# Antibody Fv variants against a Bacteroidota nucleotidyltransferase domain-containing protein

Target sequence: MKSPITMDSILQTLHNSLPALKSKYPLQTLGVYGSYSRGEETTNSDLDIVYETLPNTYLTLHNFLSLQQDLNQITQLKIDLVNKKYMNDVVWLTAQKDVVYV

Starting Fv, with VH and VL each numbered sequentially: VH: EVQLQESGPSLVKPSQTLSLTCSVTGDSITDNLWSWIRKFPGNKLEYMGYIKRKHSILYHPSLKSRISITRDTSKNQYYLQLNSVTTEDTATYYCARLDKGYWGQGTSVTVSS VL: DIVLTQSPATLSVTPGDSVSLSCRASQSVGNDLHWYQQKSHESPRLLIKYATTLQSGIPSRFSGSGSGTDFTLSINSVETEDFGMYFCQQSYDELPTFGGGTKLEIK

The two are predicted to dock like this:
């Protein structure tokens, strides 16, 4: 039987995986925003995730794509992954009101 | 077989918003990195940003306060919006799928009074 | 950002000369360095991918070498259709960047 995917289950899954993710990637923060964080998601909604890296670090392109794939495997959802450093500033002002950090 | 084509105005006044469209045929824009790149007078190239999914977007830090890249998957198009342009934004704008070396033919945009 | 510095800015040569164009990265990019040619009124054309891999349809007089921070594009026996702009581009970082370019012109 397919389990329902809820914001609480997503956050729990990510929280349990966070130590492994931080050992593999230089992540400072990992947050969920967008439709899932507002309770507006549909069955085809992407999971919007924003991250920050540790100071004076960044992901290679390969590591970025790998992180997106790992998050897809962990959550079984399509992932929209973005580095806060490269976000549009206006978009971040909106997203930061909704973001739920793991 | 993948083709990218830029379209939009060739002249924009300072302080206005530049809006460009990239029409893609031969591939779906629902995945992979779809980029905007510009070439200034004097032949300097600047990577502006990409869209991968609706919200998987990267912007060059110098542009992040005034740039937006969006898409319409039903039209297989993606878009560049650059706010508050100045004459320093005069350039040829390219859409590209950089990992494959696919570029549009470019569209020349002049920002002038 | 990873800064790519190309030198020289301009090369003036006679057809038949052999030339080398340099690209230096501000930090190691492994082999994730690519070379483009752009002639007047054309889109950039990918010549070399991953520092050394010649792309299909590119003449064998073009070659690439280097890794890490120092890269070279070589053209053996320049032909008249070769002059134009040459750019290096890195894909190591999430943010791709381009070098400032080298203009290859006929003397």
């Amino acid at each position: 039987m397919k389990s329902p995917i809820t914001m609480d289950s997503i956050l729990q899954t990510l929280h349990n995986s966070l130590p492994a993710l931080k050992s593999k990637y230089p992540l400072q923060t990992l947050g969920v925003y967008g439709s899932y964080s507002r309770g507006e998601e549909t069955t085809n909604s992407d999971l919007d995730i924003v991250y920050e890296t540790l100071p004076n670090t960044y992901l290679t392109l390969h590591n970025f794509l790998s992180l997106q794939q790992d998050l897809n495997q962990i959550t079984q959802l399509k992932i929209d992954l973005v580095n806060k450093k490269y976000m549009n500033d206006v978009v971040w002002l909106t997203a930061q009101k909704d973001v739920v950090y793991v | 077989e993948v083709q990218l084509q830029e379209s939009g105005p060739s002249l924009v006044k300072p302080s206005q918003t530049l809006s460009l469209t990239c029409s893609v045929t031969g591939d779906s824009i629902t995945d992979n990195l779809w980029s905007w790149i510009r070439k200034f007078p004097g032949n300097k190239l600047e990577y502006m940003g990409y869209i991968k999914r609706k919200h998987s977007i990267l912007y060059h830090p110098s542009l992040k306060s005034r740039i937006s890249i969006t898409r319409d998957t039903s039209k297989n198009q993606y878009y560049l919006q650059l706010n508050s342009v100045t004459t320093e934004d005069t350039a040829t704008y390219y859409c590209a799928r950089l990992d494959k070396g696919y570029w549009g033919q470019g569209t020349s945009v002049t920002v002038s009074s | 950002d990873i800064v790519l510095t190309q030198s020289p800015a301009t090369l003036s040569v006679t057809p038949g000369d052999s030339v080398s164009l340099s690209c230096r990265a501000s930090q190691s990019v492994g082999n994730d360095l690519h070379w483009y040619q752009q002639k007047s009124h054309e889109s950039p054309r990918l010549l070399i991918k991953y520092a050394t891999t010649l792309q299909s349809g590119i003449p064998s007089r073009f070659s690439g070498s280097g890794s890490g921070t120092d890269f070279t594009l070589s053209i053996n026996s320049v032909e008249t259709e070769d002059f134009g702009m040459y750019f290096c581009q890195q894909s190591y970082d999430e943010l791709p960047t381009f070098g400032g370019g080298t203009k290859l012109e006929i003397k």

All structures and outcomes here are expectations from structure prediction, and real binding may differ.

## CDR-H2 and the light-chain loops

The first variant carried VH R53P. In CDR-H2, VH Arg53 formed a salt bridge with target Asp46 and lay against Asp80, close to the like-charged Lys78. The variant ranked worse than the starting design, which remained the incumbent. No reliable pose emerged, but proline gives up the charge and constrains the backbone, and either could have hurt.

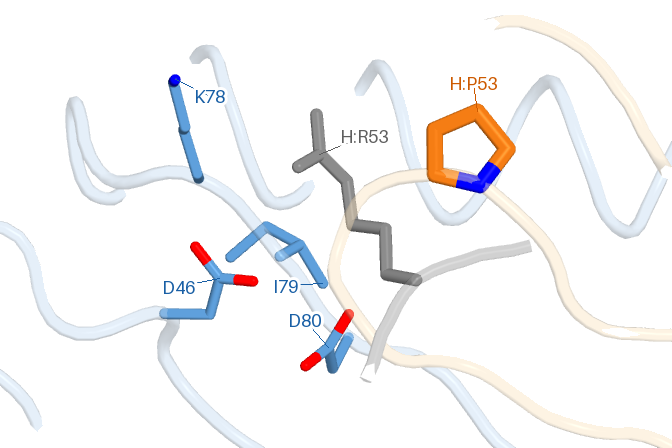
VH R53P, overlaid on the earlier pose near target Asp46, Lys78 and Asp80, with the old side chain gray, the new one orange and target residues blue. The close-ups each come from a single predicted structure, whose polar contacts are dashed; only those that persist from model to model count as bonds in the text.

VL E94F replaced a CDR-L3 glutamate that hydrogen-bonded to target Tyr51 and Asn83 while resting against Leu59, Phe64 and Tyr86. This was inferior by the score, and its placement was uncertain. Phenylalanine might suit the hydrophobic neighbours, but it cannot supply those hydrogen bonds.

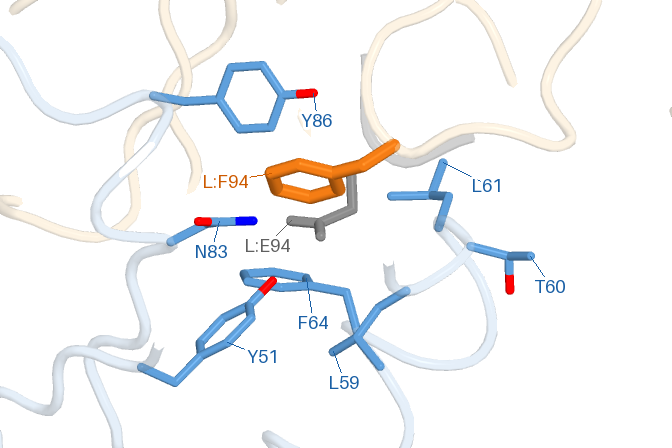
VL E94F among target Tyr51, Phe64, Asn83 and Tyr86.

In CDR-L1, VL Q27Y changed a glutamine that both touched and hydrogen-bonded to target Tyr58. The ranking hardly moved, and the incumbent stayed. VL Tyr27 kept the packing without the hydrogen bond, suggesting that the bond was dispensable or that the ring compensated.

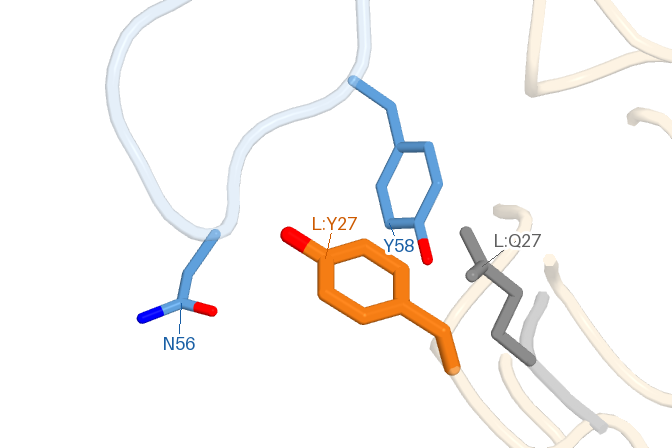
VL Q27Y beside target Asn56 and Tyr58.

VH L33I and L58W came together. VH Leu33, in CDR-H1, only grazed target Leu61, while VH Leu58, in CDR-H2, leaned on Tyr86. The pair ranked about level with the incumbent and was not kept. Without a dependable pose, the fit of either side chain stayed unclear.

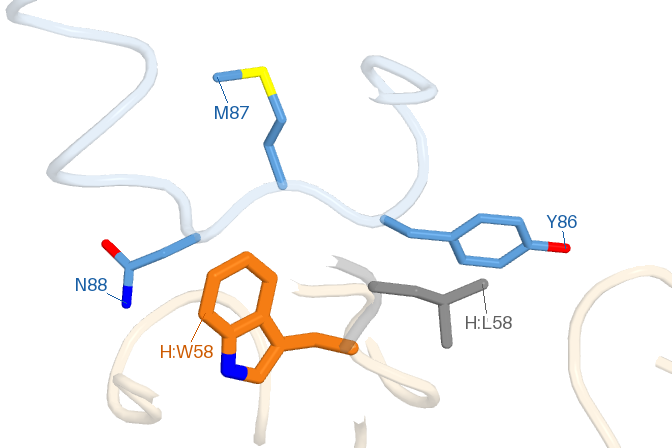
VH L58W, overlaid on the earlier pose near target Tyr86, Met87 and Asn88.

VH R53T with L58P altered both the salt bridge partner of target Asp46 and the leucine against Tyr86. The result ranked worse and could not be placed with confidence. Lost charge or a proline-distorted CDR-H2 could each account for it.

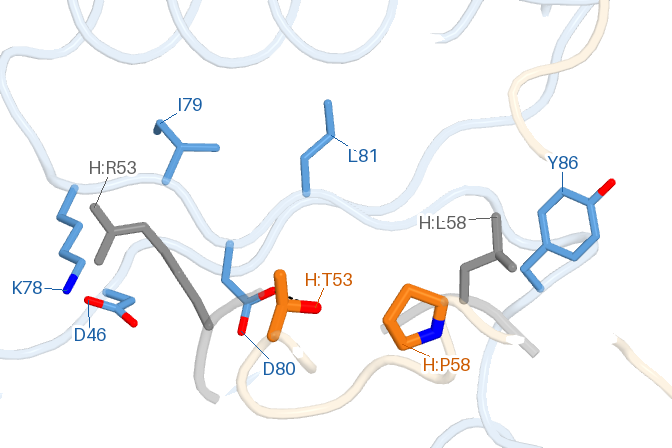
VH R53T and L58P near target Asp46, Asp80 and Tyr86.

Also in CDR-H2, VH K52T and H55R replaced a lysine lying along target Leu65 and Gln68 and a histidine against Asp48 and Asp80. By the score, the variant was inferior, and its pose was unresolved. Threonine may have been too short, or arginine awkward despite the nearby acids.

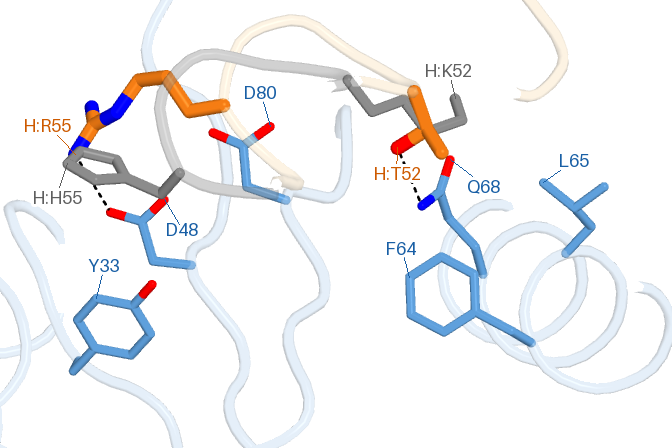
VH K52T and H55R near target Asp48, Leu65, Gln68 and Asp80.

VH Y50I and Y59W exchanged two tyrosines. VH Tyr50 brushed target Phe64, and VH Tyr59 touched Asn88 and shared a backbone hydrogen bond with Tyr86. The variant roughly tied with the incumbent and was set aside. Tryptophan could in principle keep a backbone bond, but the pose was too uncertain to tell.

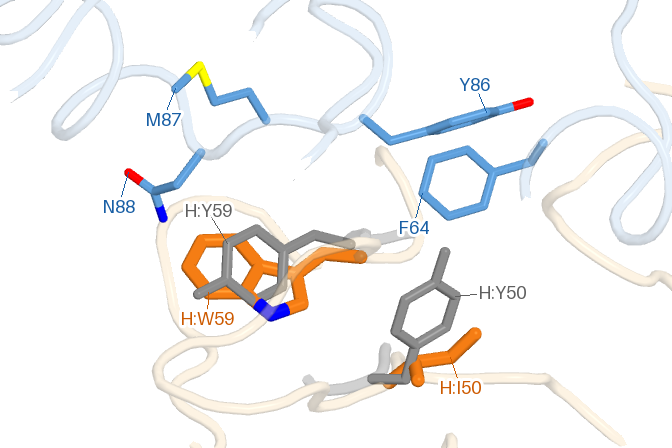
VH Y50I and Y59W near target Phe64, Tyr86 and Asn88.

VL E94K reversed the charge of the glutamate bonded to target Tyr51 and Asn83. It ranked worse, again without a trustworthy pose. Lysine's side chain cannot accept hydrogen bonds, so this and the phenylalanine result both pointed to a need for an acceptor.

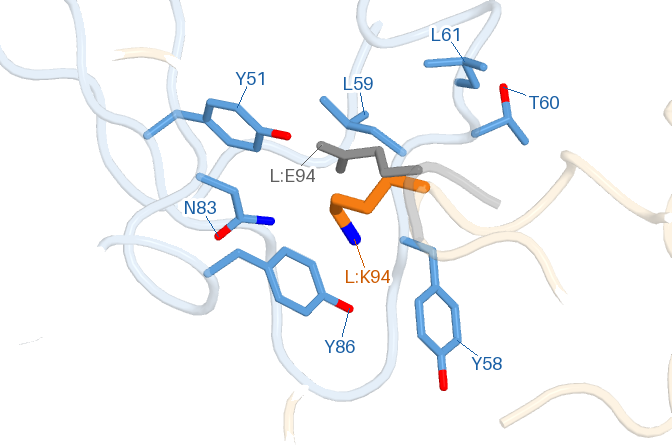
VL E94K near target Tyr51, Asn83 and Tyr86.

## The helical face at target Leu61, Phe64 and Leu65

Two CDR-H1 swaps, VH D31S and L33M, changed an aspartate with no consistent target contact and the leucine at the fringe of target Leu61. This variant ranked better and became the incumbent. VH Met33 now packed against Leu61, VH Ser31 made no lasting contact, and VL Asp93 lost touch with target Tyr58. Methionine's longer reach is a plausible cause, though removing the charge may also have mattered.

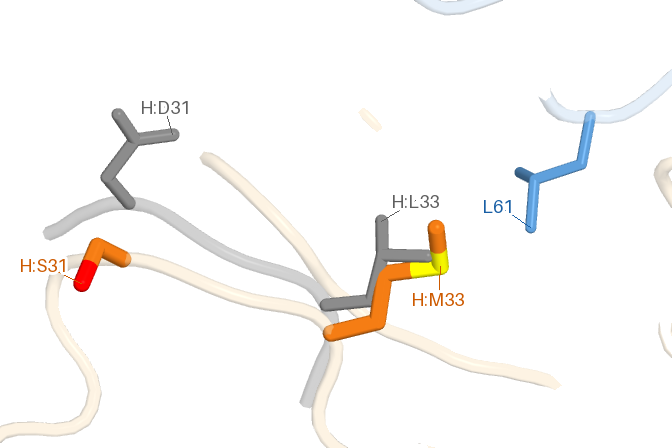
VH L33M and D31S, with target Leu61.

VH K52Y was paired with K100P. In the new incumbent, VH Lys52 hydrogen-bonded to target Gln68, while VH Lys100 in CDR-H3 had no stable contact. The pair proved superior by the score and was carried forward. VH Tyr52 settled against target Phe64 and Leu65, and VL Asp93 regained Tyr58. A ring probably suits this hydrophobic helix, but VH Pro100, still without steady contact, could have helped by shaping its loop.

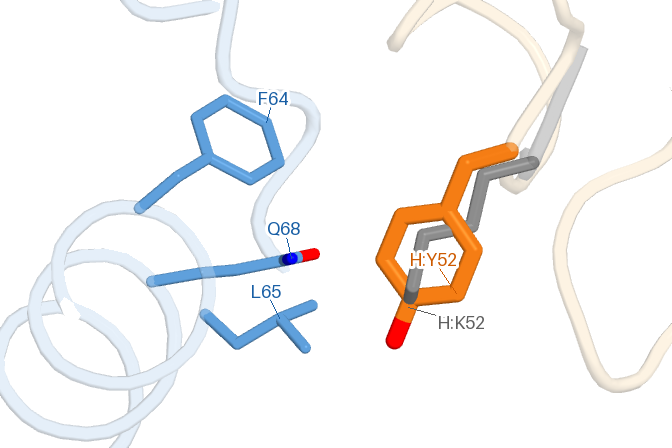
VH K52Y beside target Phe64, Leu65 and Gln68.

Next came VH Y59Q and L98I. VH Tyr59 still held the backbone of target Tyr86 and touched Asn88, and VH Leu98 in CDR-H3 just reached Leu61. The variant ranked far worse and gave no credible pose. Since the variant with tryptophan at VH 59 had held level, a ring may matter there, although the branched isoleucine could equally have upset CDR-H3.

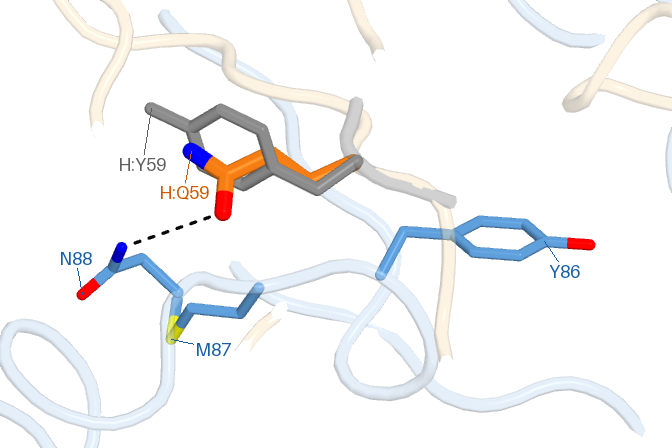
VH Y59Q near target Tyr86, Met87 and Asn88.

## Around target Tyr58 and Tyr86

In CDR-L3, VL D93N and L95E replaced an aspartate against target Tyr58 and a leucine against Tyr86. Together they were far inferior by the score, with the pose left in doubt. Putting a charge where leucine had covered an aromatic ring seems the likelier problem, though the swaps were not separated.

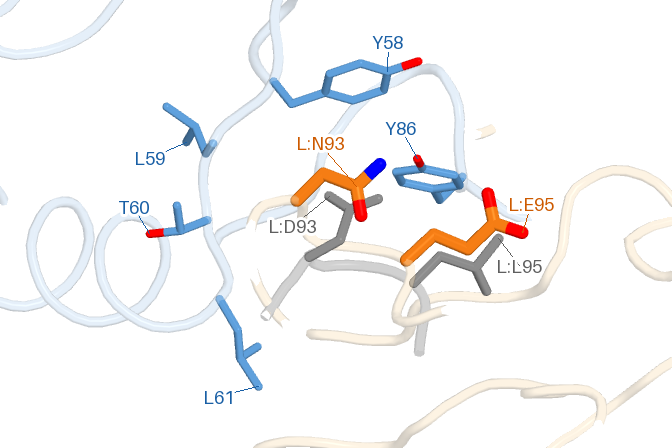
VL D93N and L95E near target Tyr58 and Tyr86.

VL D93A, made alone, trimmed that same aspartate beside target Tyr58. It ranked better and took over as the incumbent. VL Ala93 still touched Tyr58, so the contact did not need the carboxylate. A methyl group may be cheaper to shield from water than an acid with no evident partner.

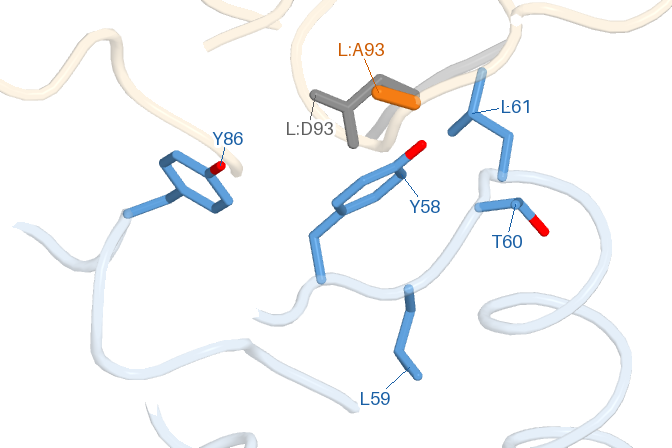
VL D93A near target Tyr58, Leu59 and Thr60.

VL A93I with E94L enlarged the alanine against target Tyr58 and replaced the glutamate bonded to Tyr51 and Asn83. The combination ranked far worse. VL Ile93 kept its Tyr58 contact, and VL Leu94 lay against Leu61, Phe64 and Tyr86 without either hydrogen bond. As with the earlier swaps at VL 94, losing the acceptor probably hurt, though isoleucine's bulk may have contributed.

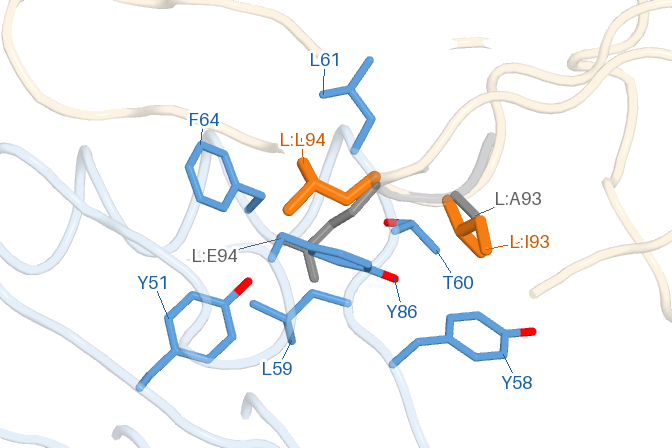
VL A93I and E94L near target Tyr51, Tyr58, Phe64 and Tyr86.

The single swap VH L58R put a charge in place of the leucine on target Tyr86. By the score it was far inferior. Arginine still touched Tyr86, but VH Tyr59 lost its backbone bond to that residue and its contact with Asn88, and VH His55 lost a hydrogen bond to Asp48. VH Tyr52 gained contact with Gln68, and the VH Lys54 backbone bonded to Asp80. The arginine apparently shifted CDR-H2 into a poorer fit.

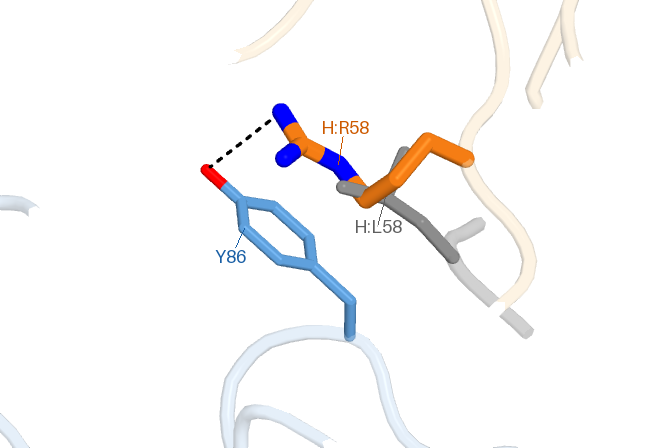
VH L58R against target Tyr86.

## CDR-H2 between the helix and the acidic patch

VH Y52M and VL L95M introduced methionines in place of the tyrosine on target Phe64 and Leu65 and the leucine on Tyr86. This variant ranked far worse. Both methionines kept those partners, although VH Met33 lost a contact with target Leu65. The contacts explain little of so large a drop; flexible chains may have fitted less snugly.

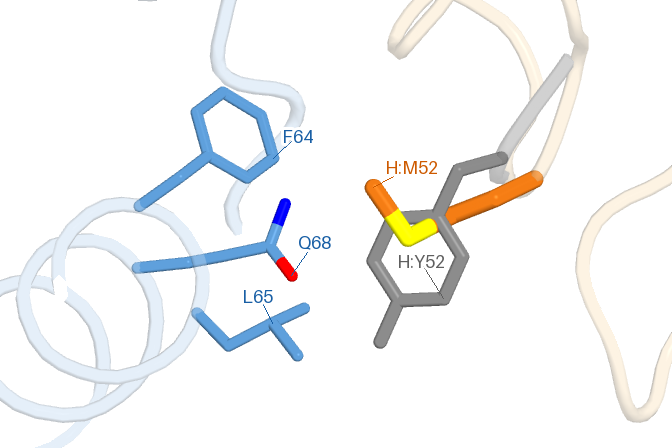
VH Y52M near target Phe64, Leu65 and Gln68.

VH Y52F removed only the hydroxyl from the ring against target Phe64 and Leu65. The score was essentially unchanged, so tyrosine stayed. Phenylalanine made the same contacts, implying that the hydroxyl added little.

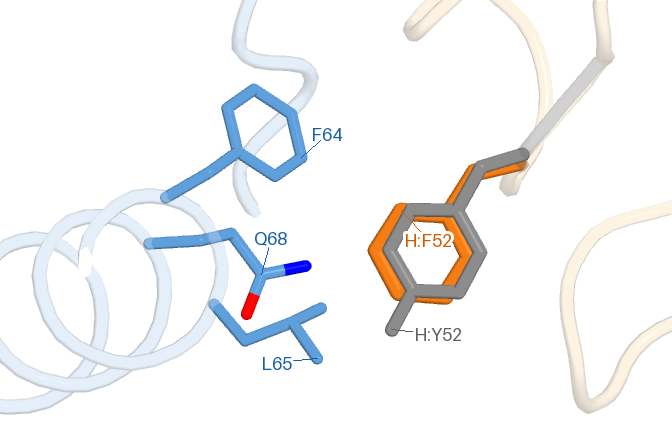
VH Y52F near target Phe64, Leu65 and Gln68.

VH Y50F was combined with R53L. VH Tyr50 now skimmed target Leu61, while VH Arg53 formed salt bridges with Asp46 and Asp80 and bonded to the Ile79 backbone. The variant ranked worse. VH Phe50 packed against Leu61, but VH Leu53 only brushed Gln68. VH Tyr52 lost Phe64 and VH His55 lost its Asp48 bond, while VL Asp1 gained a salt bridge to target Lys85 and a hydrogen bond to Tyr86. Losing the arginine was the likely cost, consistent with the proline and threonine variants.

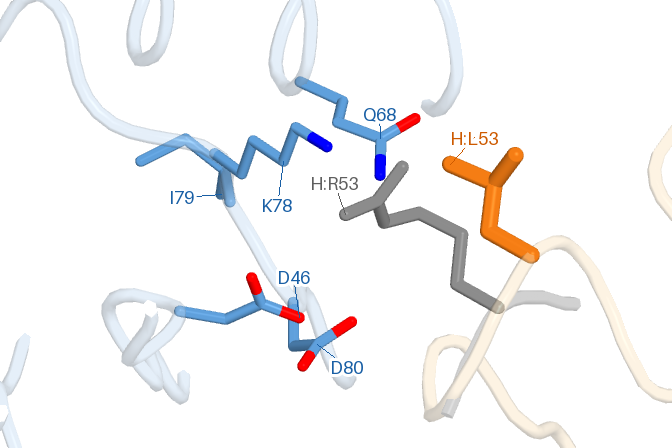
VH R53L near target Asp46, Gln68, Ile79 and Asp80.

## The whole interface

The best design carried VH D31S, L33M, K52Y and K100P with VL D93A. It ranked far better than the start, and its interface was predicted with moderate confidence.

Final Fv: VH: EVQLQESGPSLVKPSQTLSLTCSVTGDSITSNMWSWIRKFPGNKLEYMGYIYRKHSILYHPSLKSRISITRDTSKNQYYLQLNSVTTEDTATYYCARLDPGYWGQGTSVTVSS VL: DIVLTQSPATLSVTPGDSVSLSCRASQSVGNDLHWYQQKSHESPRLLIKYATTLQSGIPSRFSGSGSGTDFTLSINSVETEDFGMYFCQQSYAELPTFGGGTKLEIK

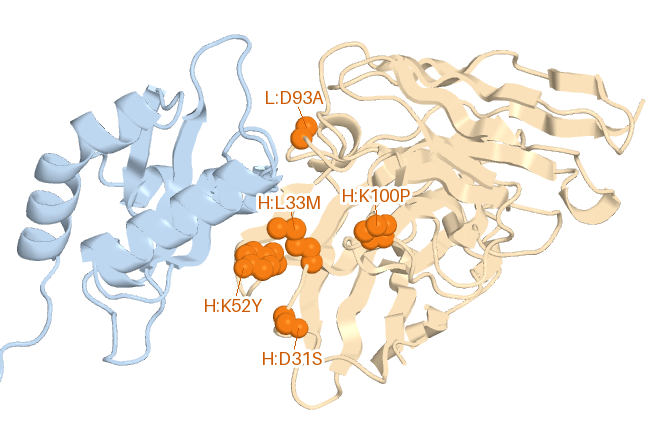
The final complex, with the target pale blue, the binder pale orange and side chains that differ from the start as orange spheres.

The predictions favored hydrophobic cover for the target helix bearing Leu61, Phe64 and Leu65: methionine at VH 33, supported by VH Leu98, and either tyrosine or phenylalanine at VH 52. The first methionine and the ring each arrived with a second swap, so their separate contributions remain inferred.

Polar sites favored their original partners: VH Arg53 for target Asp46 and Asp80, VH His55 for Asp48, and VL Glu94 for Tyr51 and Asn83. Every variant that replaced one of these ranked worse. Beside target Tyr58, small, neutral alanine was preferred at VL 93, while VL 27 accepted glutamine or tyrosine.

Around target Tyr86, the predictions favored leucines at VH 58 and VL 95 and an aromatic residue at VH 59. VH Ser56, bonded to the target Leu81 backbone, and framework VH Lys64, which gripped the Lys85 to Asp89 loop, also carried the modelled interface but were never varied. The changes to avoid, by these predictions, are adding charge against target Tyr86, removing the arginine from the acidic patch, and trading the hydrogen bonds of VL Glu94 for hydrophobic bulk.